# Side-chain changes in a minibinder for a helix-turn-helix protein

The target is a helix-turn-helix, type 11 domain-containing protein from Desulfotomaculum nigrificans.

Target sequence: MKHNHALNLARLLQALKDSTSVGGITLQQLVDICGVSKRQVYRYLRELEQMGIEIERPRVRAGRKKSTGCYRLNPYQVEDFLTETMLLMFFNELIINYQQYKKQVLFLKEFIIHFLAMRHGLIYQNGETTSFGDIT

Starting binder sequence: DSWYEALRLLIRMLRSVPRPSRREMVERLIEALLEFIRRDFESGDEEEVEREFAERLMEVFEEFGVDPKAAEEYIKALMESQ

Computed backbone of the complex, before any changes:
Amino acid sequence: MKHNHALNLARLLQALKDSTSVGGITLQQLVDICGVSKRQVYRYLRELEQMGIEIERPRVRAGRKKSTGCYRLNPYQVEDFLTETMLLMFFNELIINYQQYKKQVLFLKEFIIHFLAMRHGLIYQNGETTSFGDIT
Amino acid sequence: DSWYEALRLLIRMLRSVPRPSRREMVERLIEALLEFIRRDFESGDEEEVEREFAERLMEVFEEFGVDPKAAEEYIKALMESQ
């Protein structure tokens, strides 16, 4: 439940974007950001590549282990595509989960209104409302 | 995962639009979403607001030359996910 597919893809893309100017980011750092297994991070990287994101993977060098290398975005890829992709990730997430987000907003709004009404002497009574559209 | 499949459709539609127009289409989609949210909080008719939103999305996709079948598939996926 805490592993949101959309959120993790966005986190991973943002991490790649932010780290490219300083040489990239390691697999373990991506694991830590997403809070998932290395296998799942590899899956996310493949999904981003399937969407057209160009990711430079670390190369194995003689005498060095691959896990110490860095992932980075292709520095020649157009920045607009990265931005548009992230905006569409959030656009899609908000629409698909809108009813859940709306319920949370309405709950917080009603909680705040009731709290303020109690402090200012406004009382909601059974079968009769003393608020005439002021709480909308 | 229905979210990921819907996103893939949306990205494919974006890539079908000429590069200079892509940002404008994304902005128009976001504007439609903001209008949907505003309308949803003003109106008590949830079905009417959802129909308005779907129609607005189709208009944006058509304006930018997106294949109508692809646009309908995406909008259907959105409505089924709710």

All structures and outcomes described here are computed predictions, not measurements.

1. What does W3Y do in helix 1 of the starting binder? It is predicted to be neutral, so the starting design remains the incumbent. Tyr3 keeps the tryptophan's contacts with target Ala6, Asn92, Glu93 and Ile96. It gives up packing against target His5, Leu9 and Met89 but hydrogen-bonds to the Met89 backbone, so gains and losses may roughly cancel.

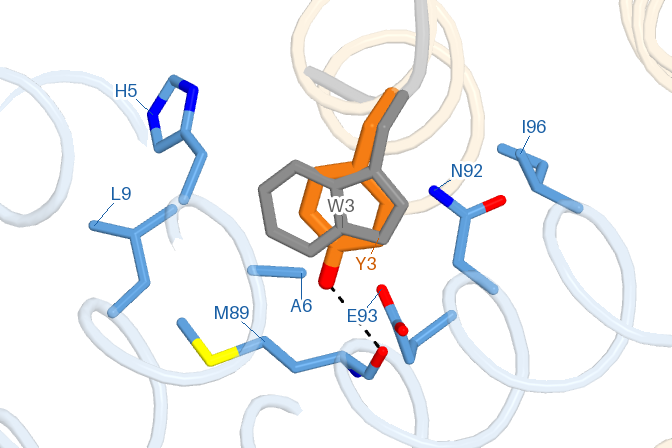
W3Y is shown with the old side chain in gray, the new one in orange, and target residues including His5, Met89 and Asn92 in blue. The close-ups each come from a single predicted structure, whose polar contacts are dashed; the description keeps to bonds found in a majority of the models.

2. How does L29I/L33Y, in helix 2, compare with the incumbent? It comes out far behind in the prediction. Both original leucines touch target Phe91, and binder Leu33 also meets target Leu94 and Ile95. The variant cannot be placed reliably on the target. This hydrophobic patch may be sensitive to shape, but the round does not separate the two changes.

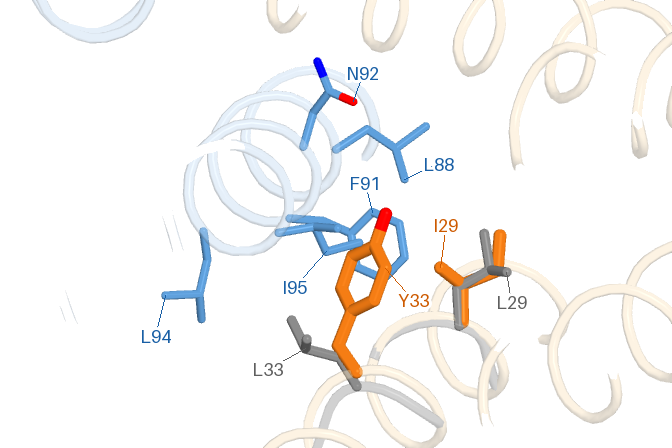
L29I/L33Y is overlaid on the earlier design's pose, near target Phe91, Leu94 and Ile95.

3. What follows when Y4A removes a ring from helix 1? Predicted binding is about the same, and the incumbent stays. Tyr4 lies against target His5 and Glu47 and hydrogen-bonds to Gln50, whereas alanine makes no lasting contact. Binder Leu10 and Ile11 also exchange some old partners for target Asn92 and Met51, respectively, which may offset the loss.

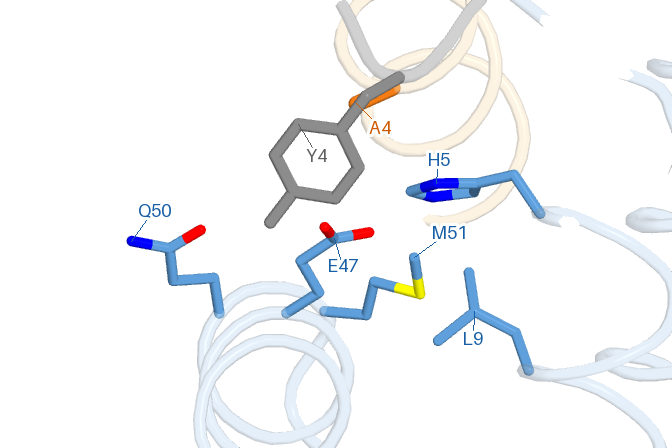
Y4A is shown with target His5, Glu47 and Gln50.

4. What comes of shortening two side chains with I11V/E46D? The pair is expected to enhance affinity and is carried forward. In helix 1, Ile11 touches target Thr85 and Leu88, while Val11 meets Met51 and Phe81, both suitable neighbors for a small nonpolar group. In helix 3, Asp46 loses the glutamate's hydrogen bond to target Gln99 and only grazes Lys102. Elsewhere, binder Tyr4 gains a hydrogen bond to the target Glu47 backbone, and binder Phe41 reaches target Val105. The fit may be better overall, but neither change can take the credit alone.

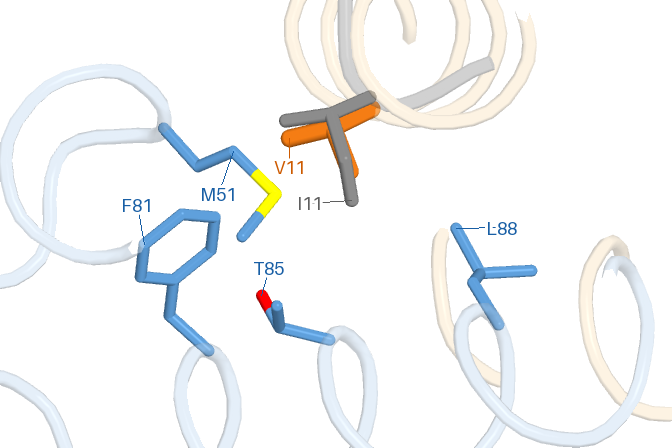
I11V is shown among target Met51, Phe81, Thr85 and Leu88.

5. How does the new incumbent respond to L33G/Y74R? The pair is predicted to diminish binding sharply and is dropped. The variant has no dependable modelled position. Glycine removes the side chain that meets target Phe91, Leu94 and Ile95, and may loosen helix 2. In helix 4, a charged arginine replaces a tyrosine that rests on target Phe91 and hydrogen-bonds to Asn92. Either change could be responsible.

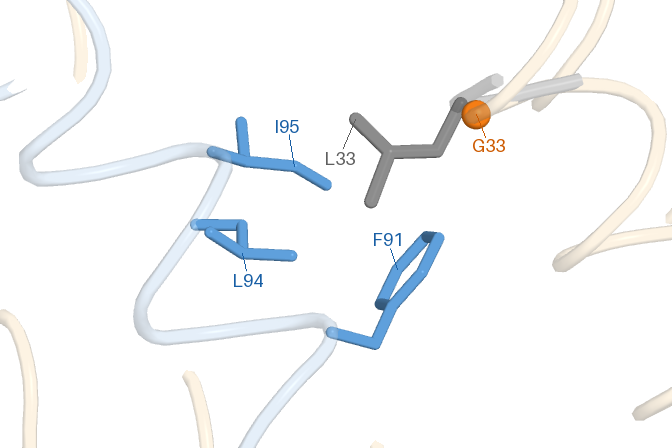
L33G is overlaid on the earlier design's pose, beside target Phe91, Leu94 and Ile95.

6. What is the effect of L7R in helix 1? It underperforms by a wide margin in silico. Binder Leu7 sits among target Met51, Leu88, Met89 and Asn92, a mostly nonpolar setting. No trustworthy arrangement emerges with arginine, plausibly because burying a long, charged side chain there is costly.

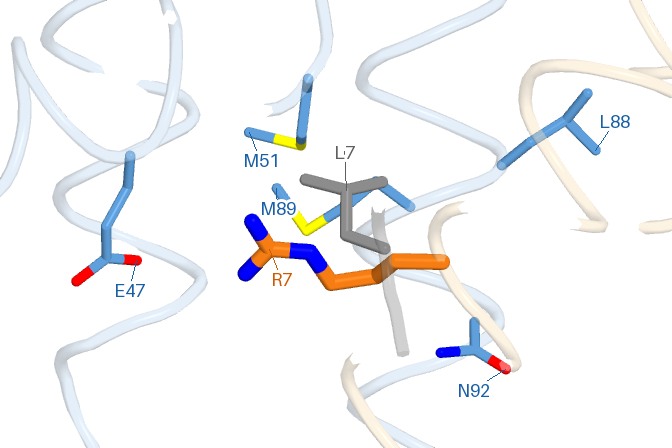
L7R is shown with target Met51, Leu88, Met89 and Asn92.

7. Where does R23K/Y74A leave the design? It comes out behind in the prediction. Arg23, in helix 2, forms salt bridges with target Asp80 and Glu84. Lysine keeps the charge but makes only a backbone hydrogen bond to Glu84. Meanwhile, binder Ala74 loses the tyrosine's contacts with target Phe91 and Asn92. Either loss may matter, and new contacts from binder Ile30 to target Phe115 and Arg119 apparently do not compensate.

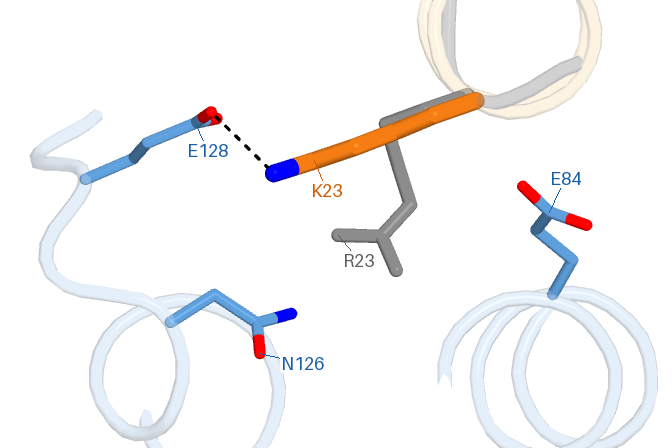
R23K is shown with target Glu84, Asn126 and Glu128, with the old binder overlaid on the new pose.

8. How does R23I/L57I fare? It is expected to reduce affinity. Binder Ile23 cannot form salt bridges and only brushes target Glu84 and Leu87. In helix 3, Ile57 loses the leucine's faint contact with target Phe91, and binder Leu33 also parts from target Ile95. Together with round 7, this suggests that Arg23 is useful, although neither round isolates it.

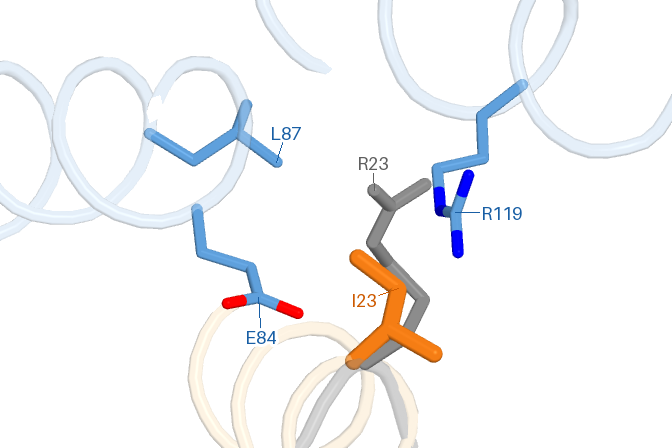
R23I is shown with target Glu84, Leu87 and Arg119, with the old binder overlaid on the new pose.

9. What happens with R19W in helix 2? It is predicted to be strongly deleterious. Arg19 only skims target Val78, whereas tryptophan hydrogen-bonds to Asp80, and binder Arg22 gains a salt bridge to target Glu84. However, binder Trp3, Leu7 and Ile37 lose their packing against target Asn92, Leu88 and Tyr98, respectively. The local gains may come at the price of poorer seating across the interface.

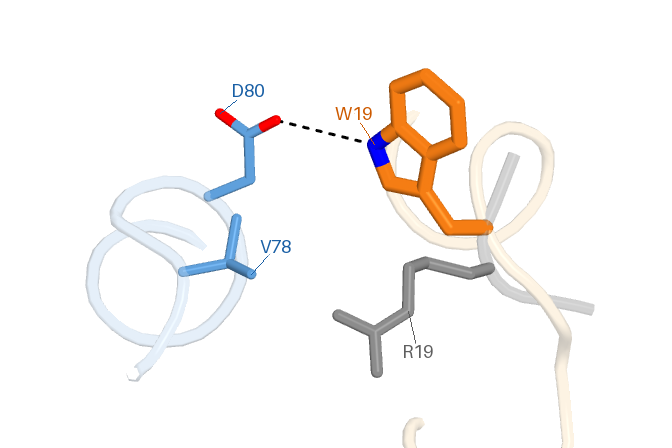
R19W is shown beside target Val78 and Asp80.

10. What does L78V do in helix 4? It outperforms the incumbent in silico and is kept. Valine touches target Ile95 and Ile96, just as leucine does, while binder Phe41 loses its contact with target Val105. A compact nonpolar side chain is reasonable beside these isoleucines, but the contacts do not explain the gain.

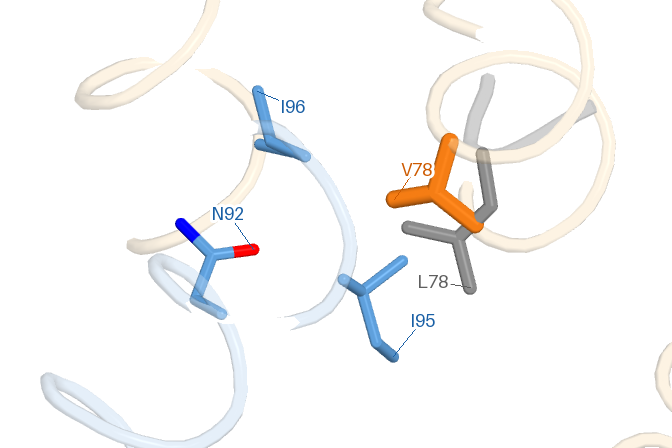
L78V is shown with target Asn92, Ile95 and Ile96.

11. How does L7M compare with this incumbent? It is predicted to diminish binding. Methionine meets the same target residues as leucine: Met51, Leu88, Met89 and Asn92. Binder Trp3 and Leu10 gain some packing, but binder Asp1 loses its hydrogen bond to target His5, and binder Phe41 leaves target Lys102. Leucine's branched, less flexible shape may suit the site better.

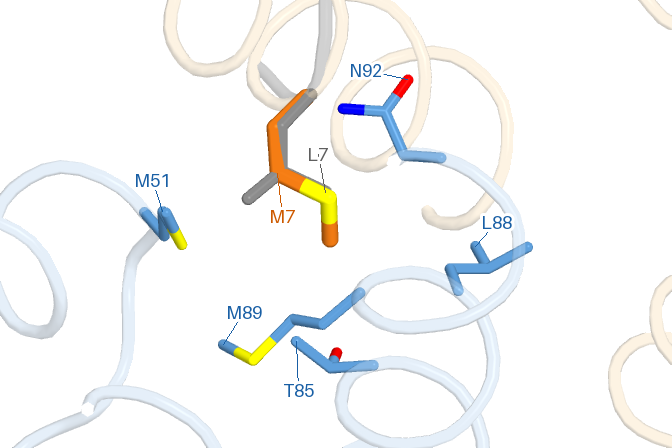
L7M is shown among target Met51, Leu88 and Met89, with the old binder overlaid on the new pose.

12. What does L33Y do on its own? It is expected to reduce affinity greatly. Binder Tyr33 retains contact with target Phe91, Leu94 and Ile95, reaches Tyr98, and hydrogen-bonds to the Leu94 backbone. The contacts alone therefore do not account for the result, though the larger, more polar side chain may crowd the patch. This change could have been enough to cause the outcome of round 2.

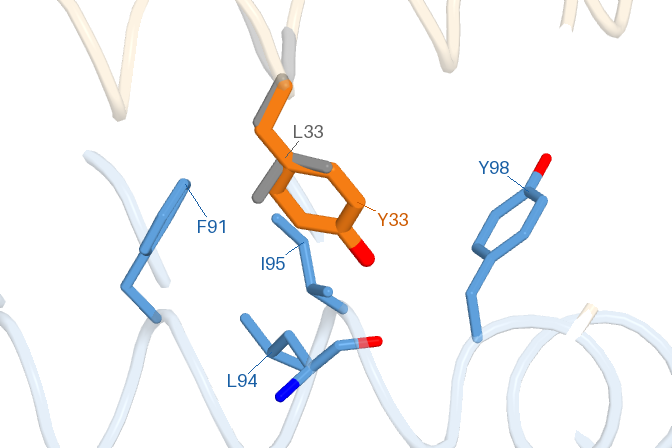
L33Y is shown with target Phe91, Leu94, Ile95 and Tyr98, with the old binder overlaid on the new pose.

13. What is the result of Y4N? The variant underperforms in silico. Binder Asn4 makes only glancing contact with target His5 and Glu47 and lacks the tyrosine's hydrogen bond to Gln50. Helix 2 gains some contacts, but the links from binder Asp1 to target His5 and from binder Phe41 to target Lys102 disappear. Alanine is tolerated in round 3, so losing the ring is an incomplete explanation. A poorly paired amide, or the changes adopted since then, may matter.

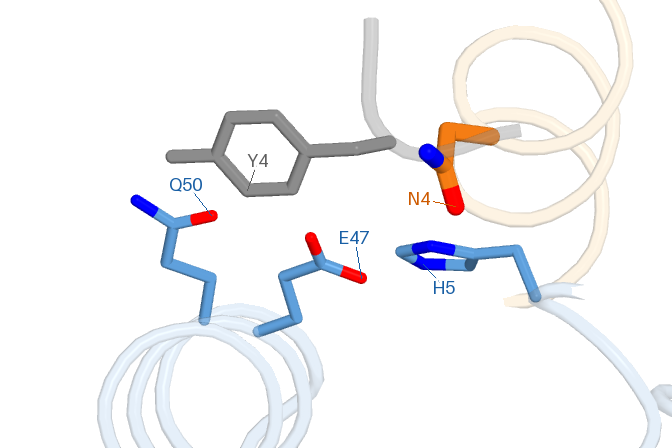
Y4N is shown beside target His5, Glu47 and Gln50.

14. How does the design respond to W3L? The change is predicted to be deleterious. Binder Leu3 keeps the backbone hydrogen bond to target Asn92 and lies against Asn92, Glu93 and Ile96. It no longer reaches target His5, Ala6 or Leu9, and it lacks the tryptophan's hydrogen bond to Glu93. Binder Leu7 also loses target Leu88. The site seems to prefer a longer, aromatic side chain with a polar group.

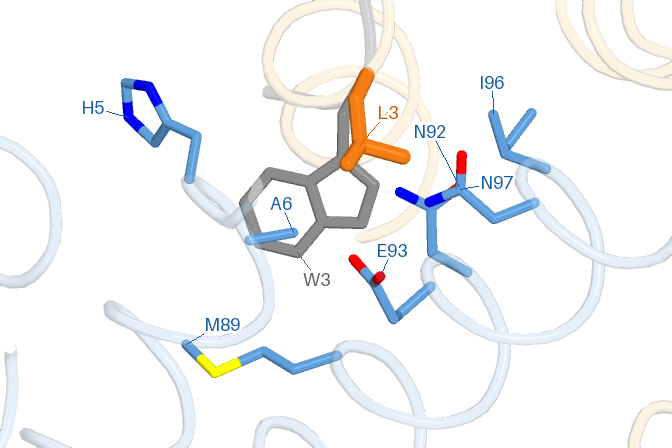
W3L is shown with target His5, Ala6, Asn92, Glu93 and Ile96.

15. What follows from placing a ring in helix 3 with L57F? The variant comes out about level in the prediction and is not adopted. Leu57 hardly reaches target Phe91, while phenylalanine rests against both Phe91 and Ile95. Other contacts appear too, but binder Phe53 loses target Ile95, so the new ring may partly replace existing packing.

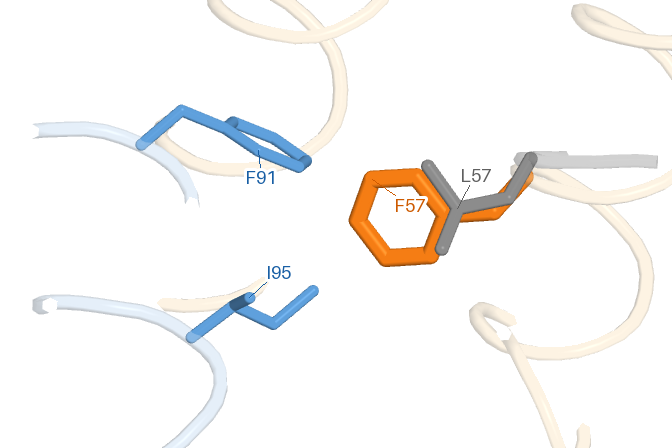
L57F is shown with target Phe91 and Ile95.

16. What does adding a hydroxyl with F36Y do in helix 2? Expected affinity is essentially unchanged, and the incumbent stands. Tyr36 keeps the ring contact with target Tyr98 and adds a hydrogen bond to Gln99. Binder Gln82 loses its own hydrogen bond to that residue, which suggests an exchange of partners with little net gain.

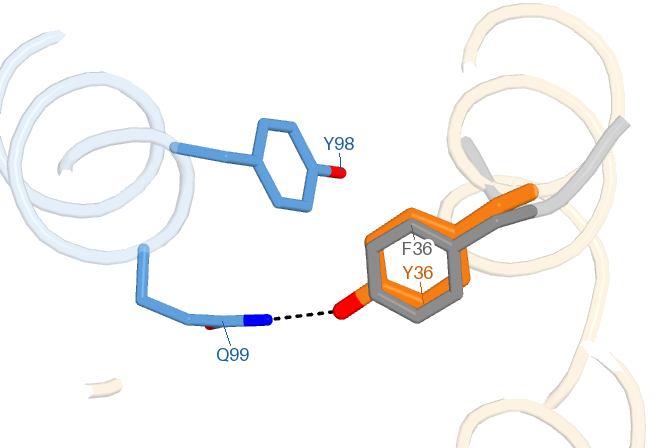
F36Y is shown beside target Tyr98 and Gln99.

17. How does L10V fare in helix 1? It falls far behind in the prediction. Leu10 reaches target Leu88 and Phe91, and the valine variant has no reliable placement. A shorter side chain, branched close to the backbone, may fail to span the gap or may support the helix less well.

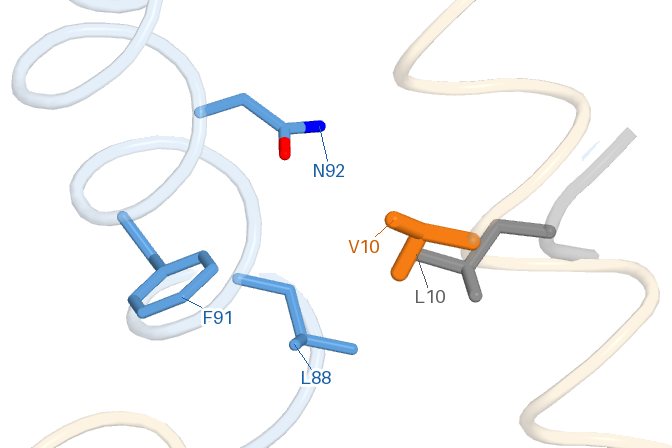
L10V is shown with target Leu88, Phe91 and Asn92.

18. What does W3Y do in a binder that now carries I11V/E46D/L78V? It is predicted to boost binding, and this variant becomes the incumbent. Tyr3 keeps target His5, Ala6 and Asn92 but gives up Leu9 and Ile96. It lies against target Glu93 in place of hydrogen-bonding to it, and bonds to the Met89 backbone. Binder Ala6 and Leu10 gain target Ile96 and Asn92, respectively, and binder Glu27 forms a salt bridge with target Arg119, although binder Phe41 loses target Lys102. The same change is neutral in round 1, so its value appears to depend on the rest of the binder.

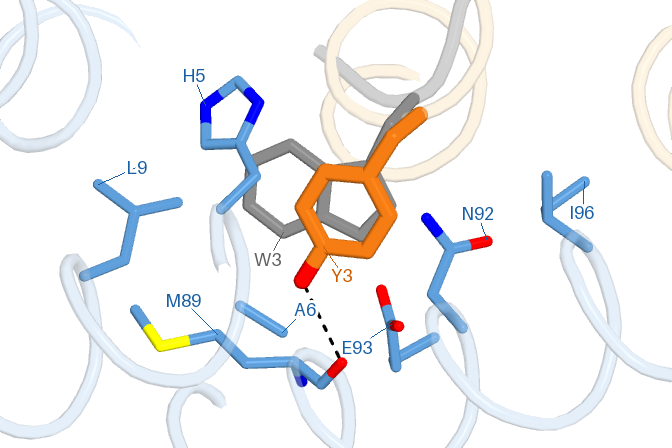
W3Y is shown among target His5, Ala6, Met89, Asn92 and Glu93.

19. What is the effect of I30V in helix 2? It underperforms severely in silico and is not kept. Both isoleucine and valine touch target Phe115, and the only contact lost is between binder Leu14 and target Glu84. The smaller side chain might leave a gap, but the contacts do not explain so large an effect.

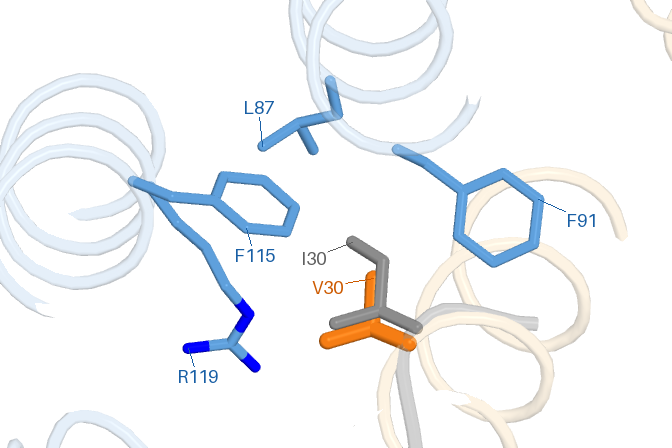
I30V is shown with target Leu87, Phe91, Phe115 and Arg119.

The best design overall is the incumbent from round 18, which carries W3Y/I11V/E46D/L78V. It comes out far ahead of the starting design in the prediction, and its interface is modelled with confidence.

Final binder sequence: DSYYEALRLLVRMLRSVPRPSRREMVERLIEALLEFIRRDFESGDDEEVEREFAERLMEVFEEFGVDPKAAEEYIKAVMESQ

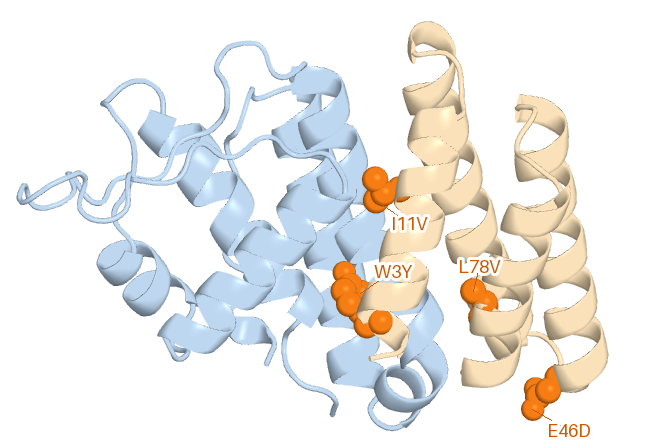
The whole final complex is shown with the target in pale blue, the binder in pale orange, and side chains that differ from the start as orange spheres.

For this target, the predictions favor a closely fitted hydrophobic center. Binder Leu7, Leu10 and Leu33 cover target Met51, Leu88, Met89, Phe91, Leu94 and Ile95, and binder Ile30 meets target Phe115. Valine is favored at binder position 78, against target Ile95. It also suits position 11, against target Met51 and Phe81, although that change is tested only together with E46D.

Around this center, the predictions favor side chains that combine packing with polar contacts. Binder position 3 does best with an aromatic residue that can hydrogen-bond, preferably tyrosine in the final sequence. Binder Arg23, facing target Asp80 and Glu84, and binder Tyr74, facing target Phe91 and Asn92, both seem worth keeping, though the evidence comes from paired changes.

The predictions argue against arginine or methionine at binder position 7, shortening to valine at 10 or 30, tyrosine at 33, tryptophan at 19, leucine at 3 and asparagine at 4. Added contacts at positions 36 and 57 bring no predicted gain, so a new contact is best judged alongside what the rest of the interface gives up.